Target, a SnoaL-like domain-containing protein from Rhodobacterales: MTFDDINKALIDLLEDGKSDTFVSMMSEDFEMLSIHKSSVGAKGKNREEAIEMMNKLETIADADVKCQIQTPDVIVVTHNSVDGEITLAANQIKDGKINKCVYFRGPK

Starting binder, an 80-residue minibinder: MSEEEIIEEIEEELEEVEEELEEVEKQDLDDRTRLLMKVDIMQKYLRVLSRNPEESEEEREAREDAEEIFEQVKEAIKEE

A model of the two together, with the target as the first chain:
Amino acid sequence: MTFDDINKALIDLLEDGKSDTFVSMMSEDFEMLSIHKSSVGAKGKNREEAIEMMNKLETIADADVKCQIQTPDVIVVTHNSVDGEITLAANQIKDGKINKCVYFRGPK
Amino acid sequence: MSEEEIIEEIEEELEEVEEELEEVEKQDLDDRTRLLMKVDIMQKYLRVLSRNPEESEEEREAREDAEEIFEQVKEAIKEE
């Protein structure tokens, strides 16, 4: 698993509205963890809930995916979000799959 | 203090932590220092959330998993 793999998956998802690439990279016990100011408490989505959410996302014109750090065990990226915000996403890699993704959406 | 008052304090502290993140974005920092500061602030965010008296077991597990991943990021930064 490399940044190039994640970059392609995120472009497919965010610019083209196609979740298939990202889904193929998720482990069976995948969790997506959103840290968000709108509620007290972090909430997790399991694999099925995350897929459902990804299939409802609005597309954006330019994801501008950038690698912040890459190791065999964790790949951190930033990308554009709707409304001009920036997402920081930390992807935990296990057995060649994304096991957990923690993301924080904050101001640009 | 009532649970409602504690939650209101938590919400105020979360706004302050978000202001810290905005301030990091304004500073002229190298990329690694910026990433480390952001991760430290996100961990602070998680510590503020941990004081929620209405936190469910699922919310606690999610917060603890996020903390583990942020520790992995910090270890990756150190080894670079």

All structures and binding effects described here are computed, and none has been measured.

## Round 1: Met42

Met42, in the binder's second helix, lies against target Leu88 and Phe104. What happens when Met42 changes to Leu?

Result: The substitution is expected to enhance affinity. Leu42 keeps only the Phe104 contact, so the gain may come from a less flexible hydrophobic side chain settling more easily against the ring. This design becomes the parent sequence, the baseline for later rounds until another improves on it.

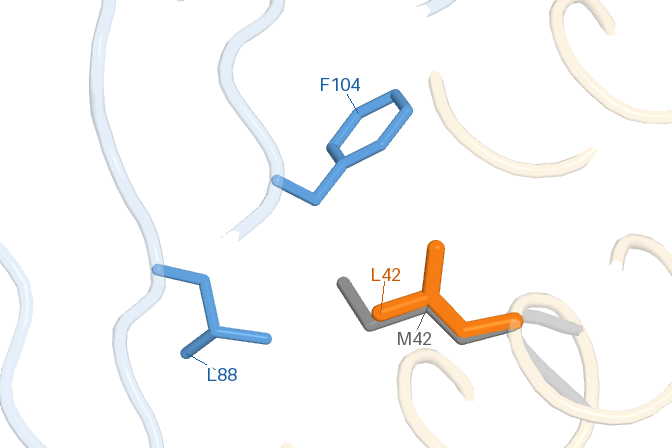
Met42 to Leu beside target Leu88 and Phe104, with the old side chain in gray, the new one in orange and target residues in blue. Here and below, any dashes link polar atoms that lie close in one sampled model; the text goes by what most predictions agree on, which may be fewer bonds.

## Round 2: Arg32

In the same helix, Arg32 hydrogen-bonds to the backbone of target Gln68 and touches target Ile69. How does Arg32 to Trp fare?

Result: It is expected to reduce affinity sharply. Trp32 finds no lasting partner, and new contacts elsewhere do not compensate. A bulky, rigid ring may suit this spot poorly, and the lost hydrogen bond need not be the cause. The parent sequence stands.

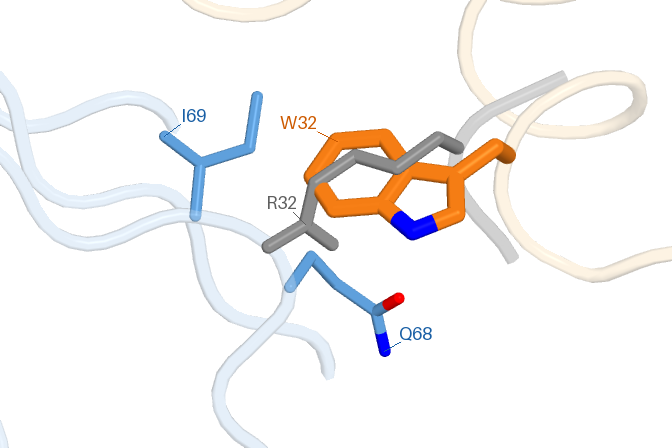
Arg32 to Trp, with target Gln68 and Ile69.

## Round 3: Glu58

Glu58, in the binder's third helix, has no persistent contact with the target. Does reversing its charge, Glu58 to Lys, matter?

Result: Predicted affinity is about the same, and Glu58 stays. The lysine only grazes target Gly44 and Glu49, probably too loosely for the opposite charge of that glutamate to help.

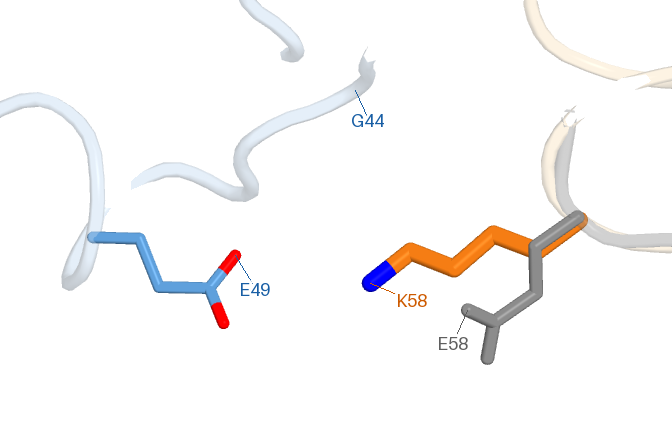
Glu58 to Lys, near target Gly44 and Glu49.

## Round 4: Ala66

Ala66, also in helix 3, rests on target Val102. What does the much longer side chain of Ala66 to Lys do?

Result: No real change in affinity is expected, so the alanine remains. Lys66 touches target Leu33, Ile35 and Val102 and hydrogen-bonds to the backbone of Ser34 and Ala42, while binder Arg32 loses its contacts. The cost of confining a flexible, charged side chain may offset the new interactions.

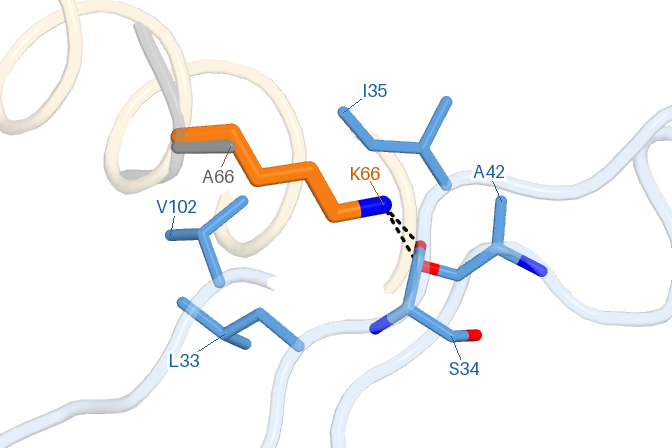
Ala66 to Lys, among target Leu33, Ser34, Ile35, Ala42 and Val102.

## Round 5: Asn52

Asn52 sits in a binder loop, against target Val40. What follows from Asn52 to Phe?

Result: The substitution is expected to leave affinity much as it was, and is not kept. Phe52 meets the same valine and nothing more, suggesting that there is little extra surface here for a ring to cover.

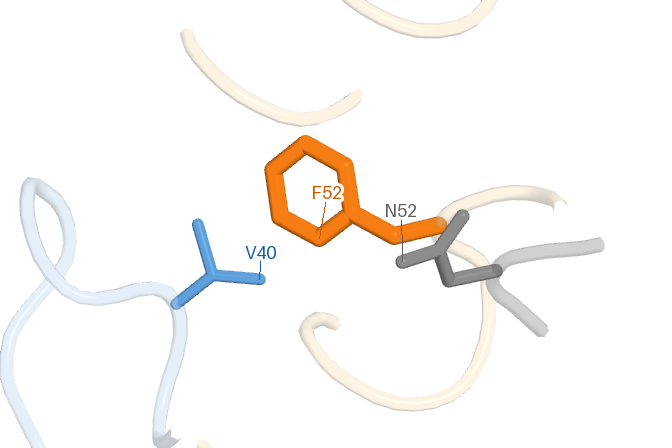
Asn52 to Phe, beside target Val40.

## Round 6: Met37

Binder Met37 belongs to helix 2 and makes no regular contact with the target. What is the effect of Met37 to Lys?

Result: Affinity is predicted to hold steady, and the parent sequence is retained. The lysine also stays clear of the target, which probably explains why its charge matters so little.

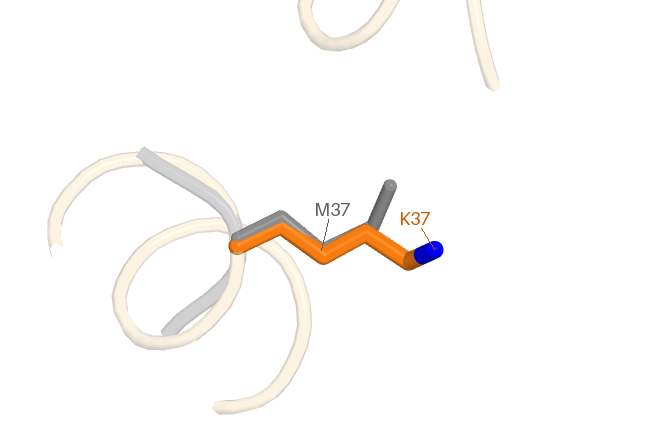
Met37 to Lys, with no target residue near enough to draw.

## Round 7: Arg32 and Ile69

Arg32 engages target Gln68 and Ile69, while the binder's own Ile69, in helix 3, lies against target Gln92, Lys100 and Val102. How do Arg32 to Lys and Ile69 to Val fare together?

Result: The pair is expected to be neutral for affinity and is set aside. Lys32 loses hold of the target, and Val69 touches target Ala90 in place of Gln92. Binder Asp65 loses its salt bridge to target Lys100, while a few contacts form elsewhere. Arg32's contacts appear dispensable, although the two substitutions could be offsetting each other.

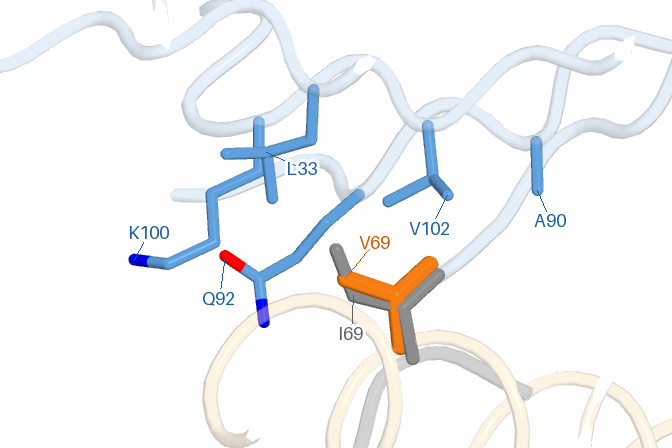
Ile69 to Val, with target Leu33, Ala90, Gln92, Lys100 and Val102.

## Round 8: Glu18

Glu18, in the binder's first helix, leans on target Lys37. What happens with Glu18 to Arg, which puts a positive charge there?

Result: Little difference in affinity is expected, and Glu18 is retained. The arginine still lies against Lys37, so this contact probably depends more on the side chains' carbon atoms than on their charges.

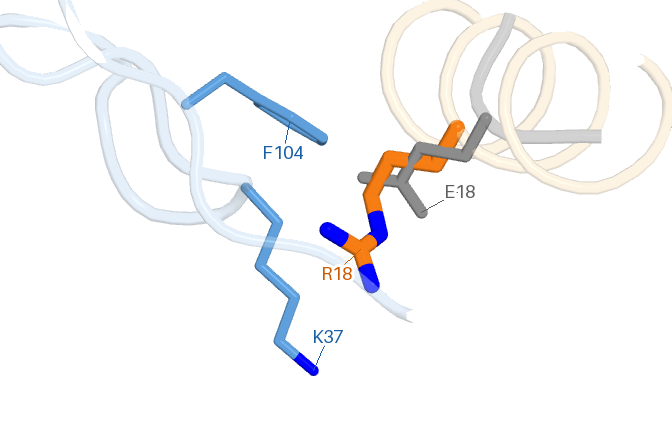
Glu18 to Arg, with target Lys37 and Phe104.

## Round 9: Leu21 and Ile69

Leu21, in helix 1, touches target Phe104, and binder Ile69 meets target Gln92, Lys100 and Val102. What comes of combining Leu21 to Val with Ile69 to Phe?

Result: Together they are expected to reduce affinity greatly, and both are dropped. Val21 no longer reaches Phe104. Phe69 adds target Ala90 and Asn91, but the binder loses Arg32's contacts and the Asp65 salt bridge. A gap at position 21, crowding at 69, or both could be responsible.

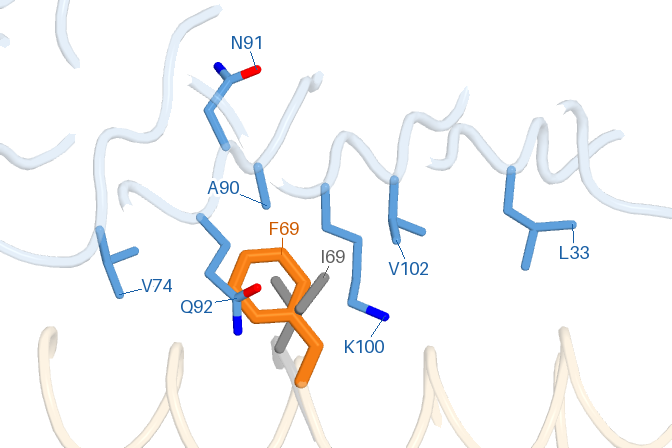
Ile69 to Phe, with target residues including Ala90, Asn91, Gln92, Lys100 and Val102.

## Round 10: Leu49

Leu49, in helix 2, sits against Val40 in a target loop. How does Leu49 to Met compare?

Result: The methionine is expected to give similar affinity, so Leu49 stays. Met49 preserves the Val40 contact, and the two hydrophobic side chains seem to serve equally well.

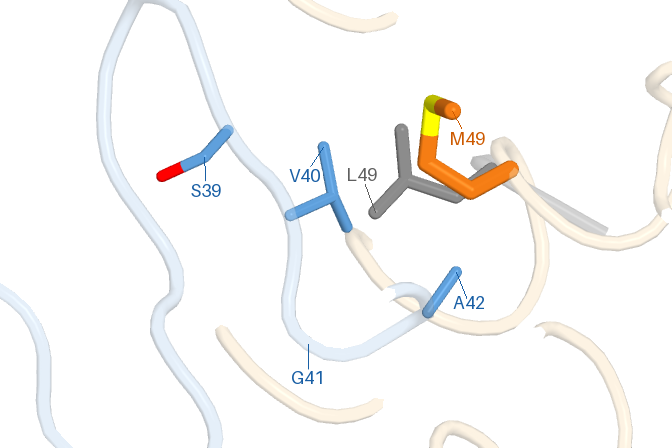
Leu49 to Met, beside target Ser39, Val40, Gly41 and Ala42.

## Round 11: Tyr45 and Ile77

In the parent sequence, Tyr45 of helix 2 rests on target Ile35, and Ile77 of helix 3 on target Ile69. What do Tyr45 to Met and Ile77 to Leu do together?

Result: A large reduction in affinity is expected, and neither is kept. The binder settles in a different position, with Met45 against target Thr78, Ile86 and Leu88 and Leu77 off the target. Binder Arg32 and Leu35 also let go of target Gln68. One or both original residues probably help to seat the helices.

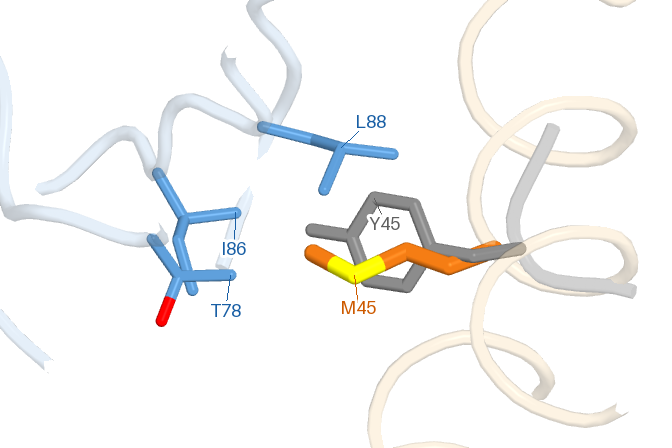
Tyr45 to Met, with the old binder overlaid on the new pose, near target Thr78, Ile86 and Leu88.

## Round 12: Leu49 and Ile69

Leu49 covers target Val40, and binder Ile69 touches target Gln92, Lys100 and Val102. What is the outcome of Leu49 to Glu with Ile69 to Tyr?

Result: This combination is expected to reduce affinity steeply, leaving the parent sequence in place. Glu49 merely brushes target Ser39 and Val40. Tyr69 hydrogen-bonds to the backbone of target Asn91 and Gln92 but leaves Val102, and binder Val73 parts from target Val76. Lost hydrophobic contact is a plausible cause, though it cannot be pinned on either substitution.

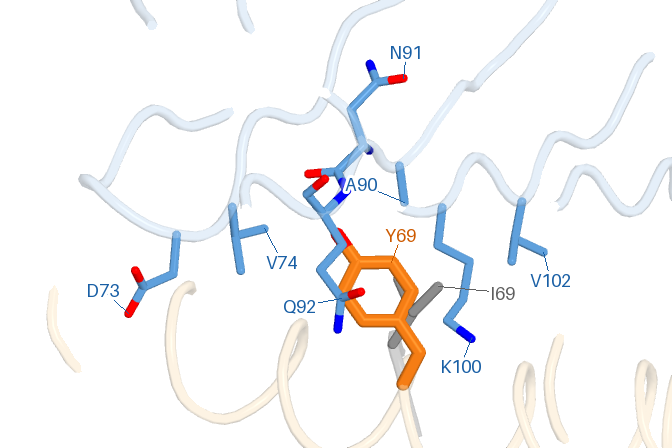
Ile69 to Tyr, with target residues including Ala90, Asn91, Gln92, Lys100 and Val102.

## Round 13: Arg63

Arg63, in helix 3, makes only glancing contact with target Ala42. Does Arg63 to Val make a difference?

Result: It is expected to reduce affinity, so Arg63 remains. Val63 is just as marginal a partner for Ala42, and the contacts do not explain the loss. Valine's low preference for helices is one possibility.

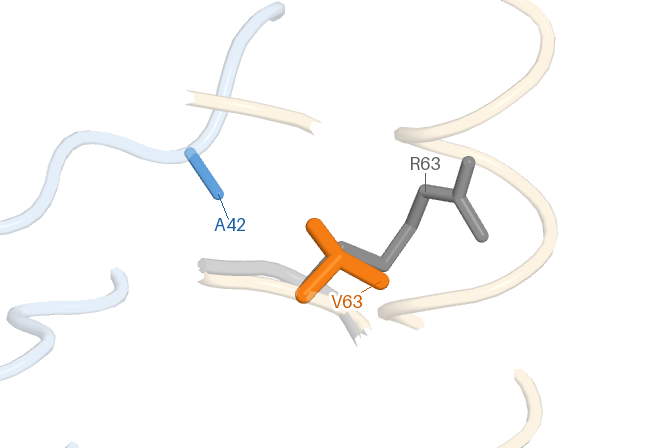
Arg63 to Val, near target Ala42.

## Round 14: Val73

Val73, in helix 3, meets Val76 on a target strand. How does the interface respond to Val73 to Lys?

Result: Predicted affinity falls a long way, and the substitution is discarded. The binder can no longer be placed reliably, so the lysine's contacts are unknown. A long, charged side chain is probably hard to bury against this hydrophobic surface.

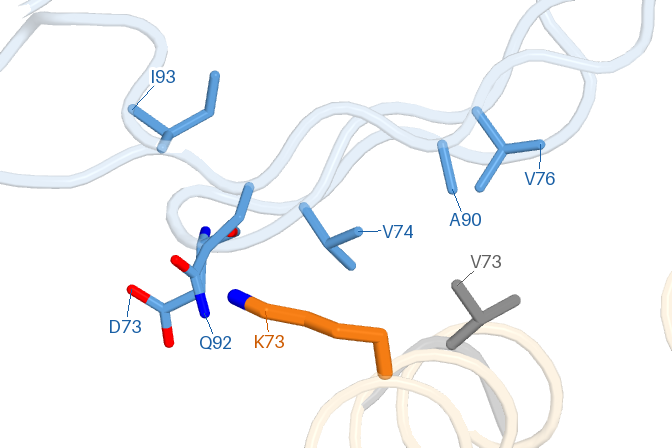
Val73 to Lys, overlaid on the earlier design's pose, with target residues including Val74, Val76 and Ala90.

## Round 15: Ile69 and Glu80

Binder Ile69 contacts target Gln92, Lys100 and Val102, while Glu80, the binder's last residue, skims target Ile69. What happens with Ile69 to Val and Glu80 to Gln?

Result: The pair is expected to enhance affinity, and both enter the parent sequence. Val69 keeps all three partners and adds target Ala90, while Gln80 settles against target Ile69. Arg32's contacts and the Asp65 salt bridge are lost. A smaller residue at 69 and an uncharged one at 80 may allow a closer fit, but neither is tested alone, and Val69 with Lys32 brought no gain.

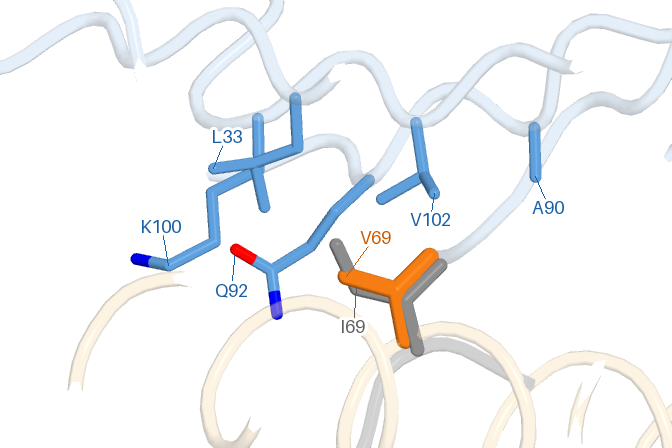
Ile69 to Val, among target Leu33, Ala90, Gln92, Lys100 and Val102.

## Round 16: Leu21 and Glu59

Leu21 lies on target Phe104, and Glu59, in helix 3, lightly touches target Gly41, Ala42 and Lys43. How do Leu21 to Ile and Glu59 to Leu fare?

Result: Affinity is expected to stay roughly level, and neither is adopted. Ile21 holds Phe104, and Leu59 rests on Gly41 and Lys43. Helix 1 gains contacts with target His36 and Val40 but loses Lys37, and binder Tyr45 loses its hydrogen bonds to the backbone of His36 and Lys37. These gains and losses may cancel.

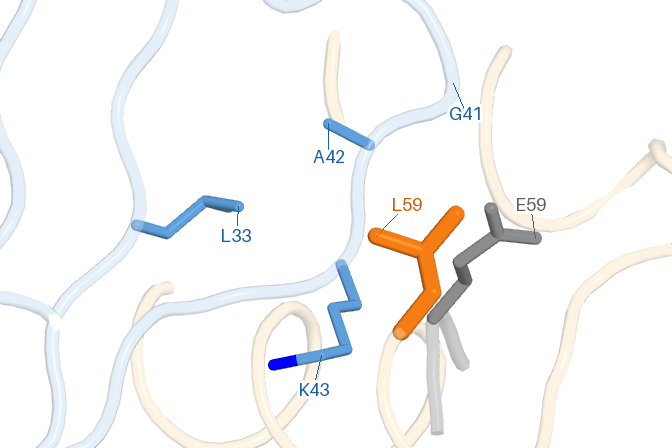
Glu59 to Leu, with target Leu33, Gly41, Ala42 and Lys43.

## Round 17: Glu11 and Glu58

Glu11, in helix 1, just reaches target Val40, and Glu58 has no stable partner on the target. What do two charge reversals, Glu11 to Lys and Glu58 to Lys, bring?

Result: They are expected to have little effect on affinity, so the parent sequence stands. Lys11 lies against Val40, and Lys58 again grazes target Gly44 and Glu49. Binder Glu59 gains a salt bridge to target Lys43, while binder Tyr45 and Val69 each lose an interaction. Both substituted positions seem peripheral enough to accept either charge.

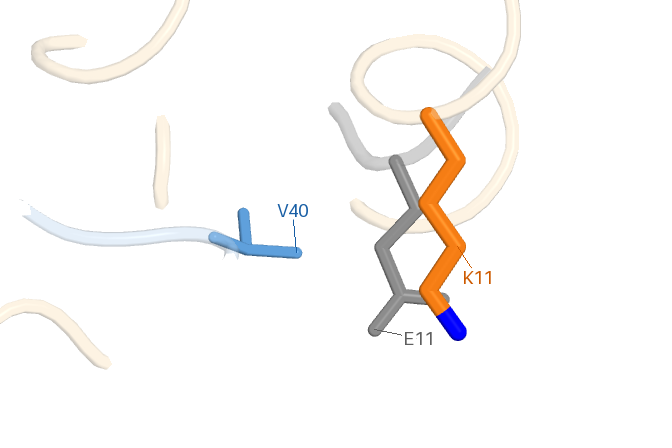
Glu11 to Lys, beside target Val40.

## Round 18: Ala76

Ala76, in helix 3, is in faint contact with target Ile69, Thr71 and Val74. What does the larger side chain of Ala76 to His do?

Result: The substitution is expected to reduce affinity substantially and is not kept. His76 presses against Thr71 and Val74, but its polar ring may be too bulky for the space or poorly matched to that surface.

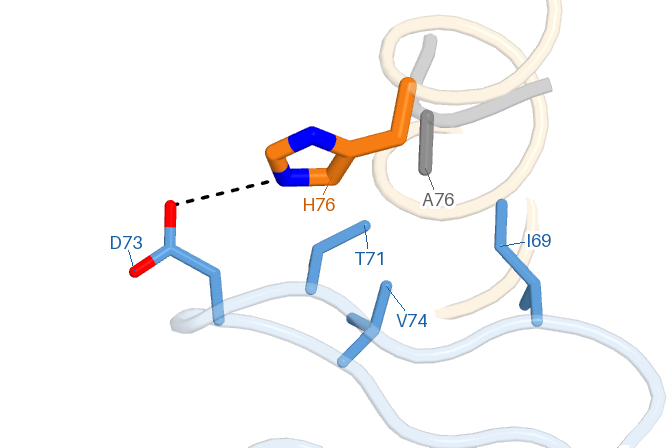
Ala76 to His, with target Ile69, Thr71, Asp73 and Val74.

## The final design

The best design comes from round 15 and carries Met42 to Leu, Ile69 to Val and Glu80 to Gln. It is expected to bind more tightly than the starting binder, and its interface is modelled with confidence.

Final sequence: MSEEEIIEEIEEELEEVEEELEEVEKQDLDDRTRLLMKVDILQKYLRVLSRNPEESEEEREAREDAEEVFEQVKEAIKEQ

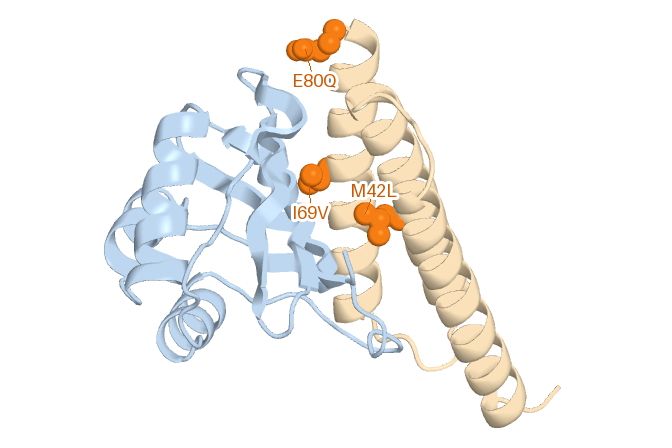
The final complex, with the target in pale blue, the binder in pale orange and the side chains that differ from the start as orange spheres.

## What this target wants

The predictions favor modestly sized hydrophobic side chains against the target's strands. Binder Leu21 and Leu42 share target Phe104, with leucine preferred to methionine at 42. Binder Tyr45, Leu46 and Phe70 cover target Ile35, and binder Ala66, Val69 and Phe70 gather around target Val102. Binder Val73 meets target Val76, while binder Leu35, Ile77 and Gln80 surround target Ile69. At binder position 49, either leucine or methionine suits target Val40.

Among polar contacts, binder Tyr45 hydrogen-bonds to the backbone of target His36 and Lys37, and binder Gln72 to target Gln92. The Arg32 hydrogen bond and the Asp65 salt bridge appear dispensable. Charge changes at binder positions 11, 18, 37 and 58 make little predicted difference.

On the binder, the predictions argue against Trp32, Val63, Lys73 and His76. They also disfavor Phe69 with Val21, Tyr69 with Glu49, and Met45 with Leu77, though the blame within each pair is unresolved. Overall, they favor a close hydrophobic fit over extra bulk or additional hydrogen bonds.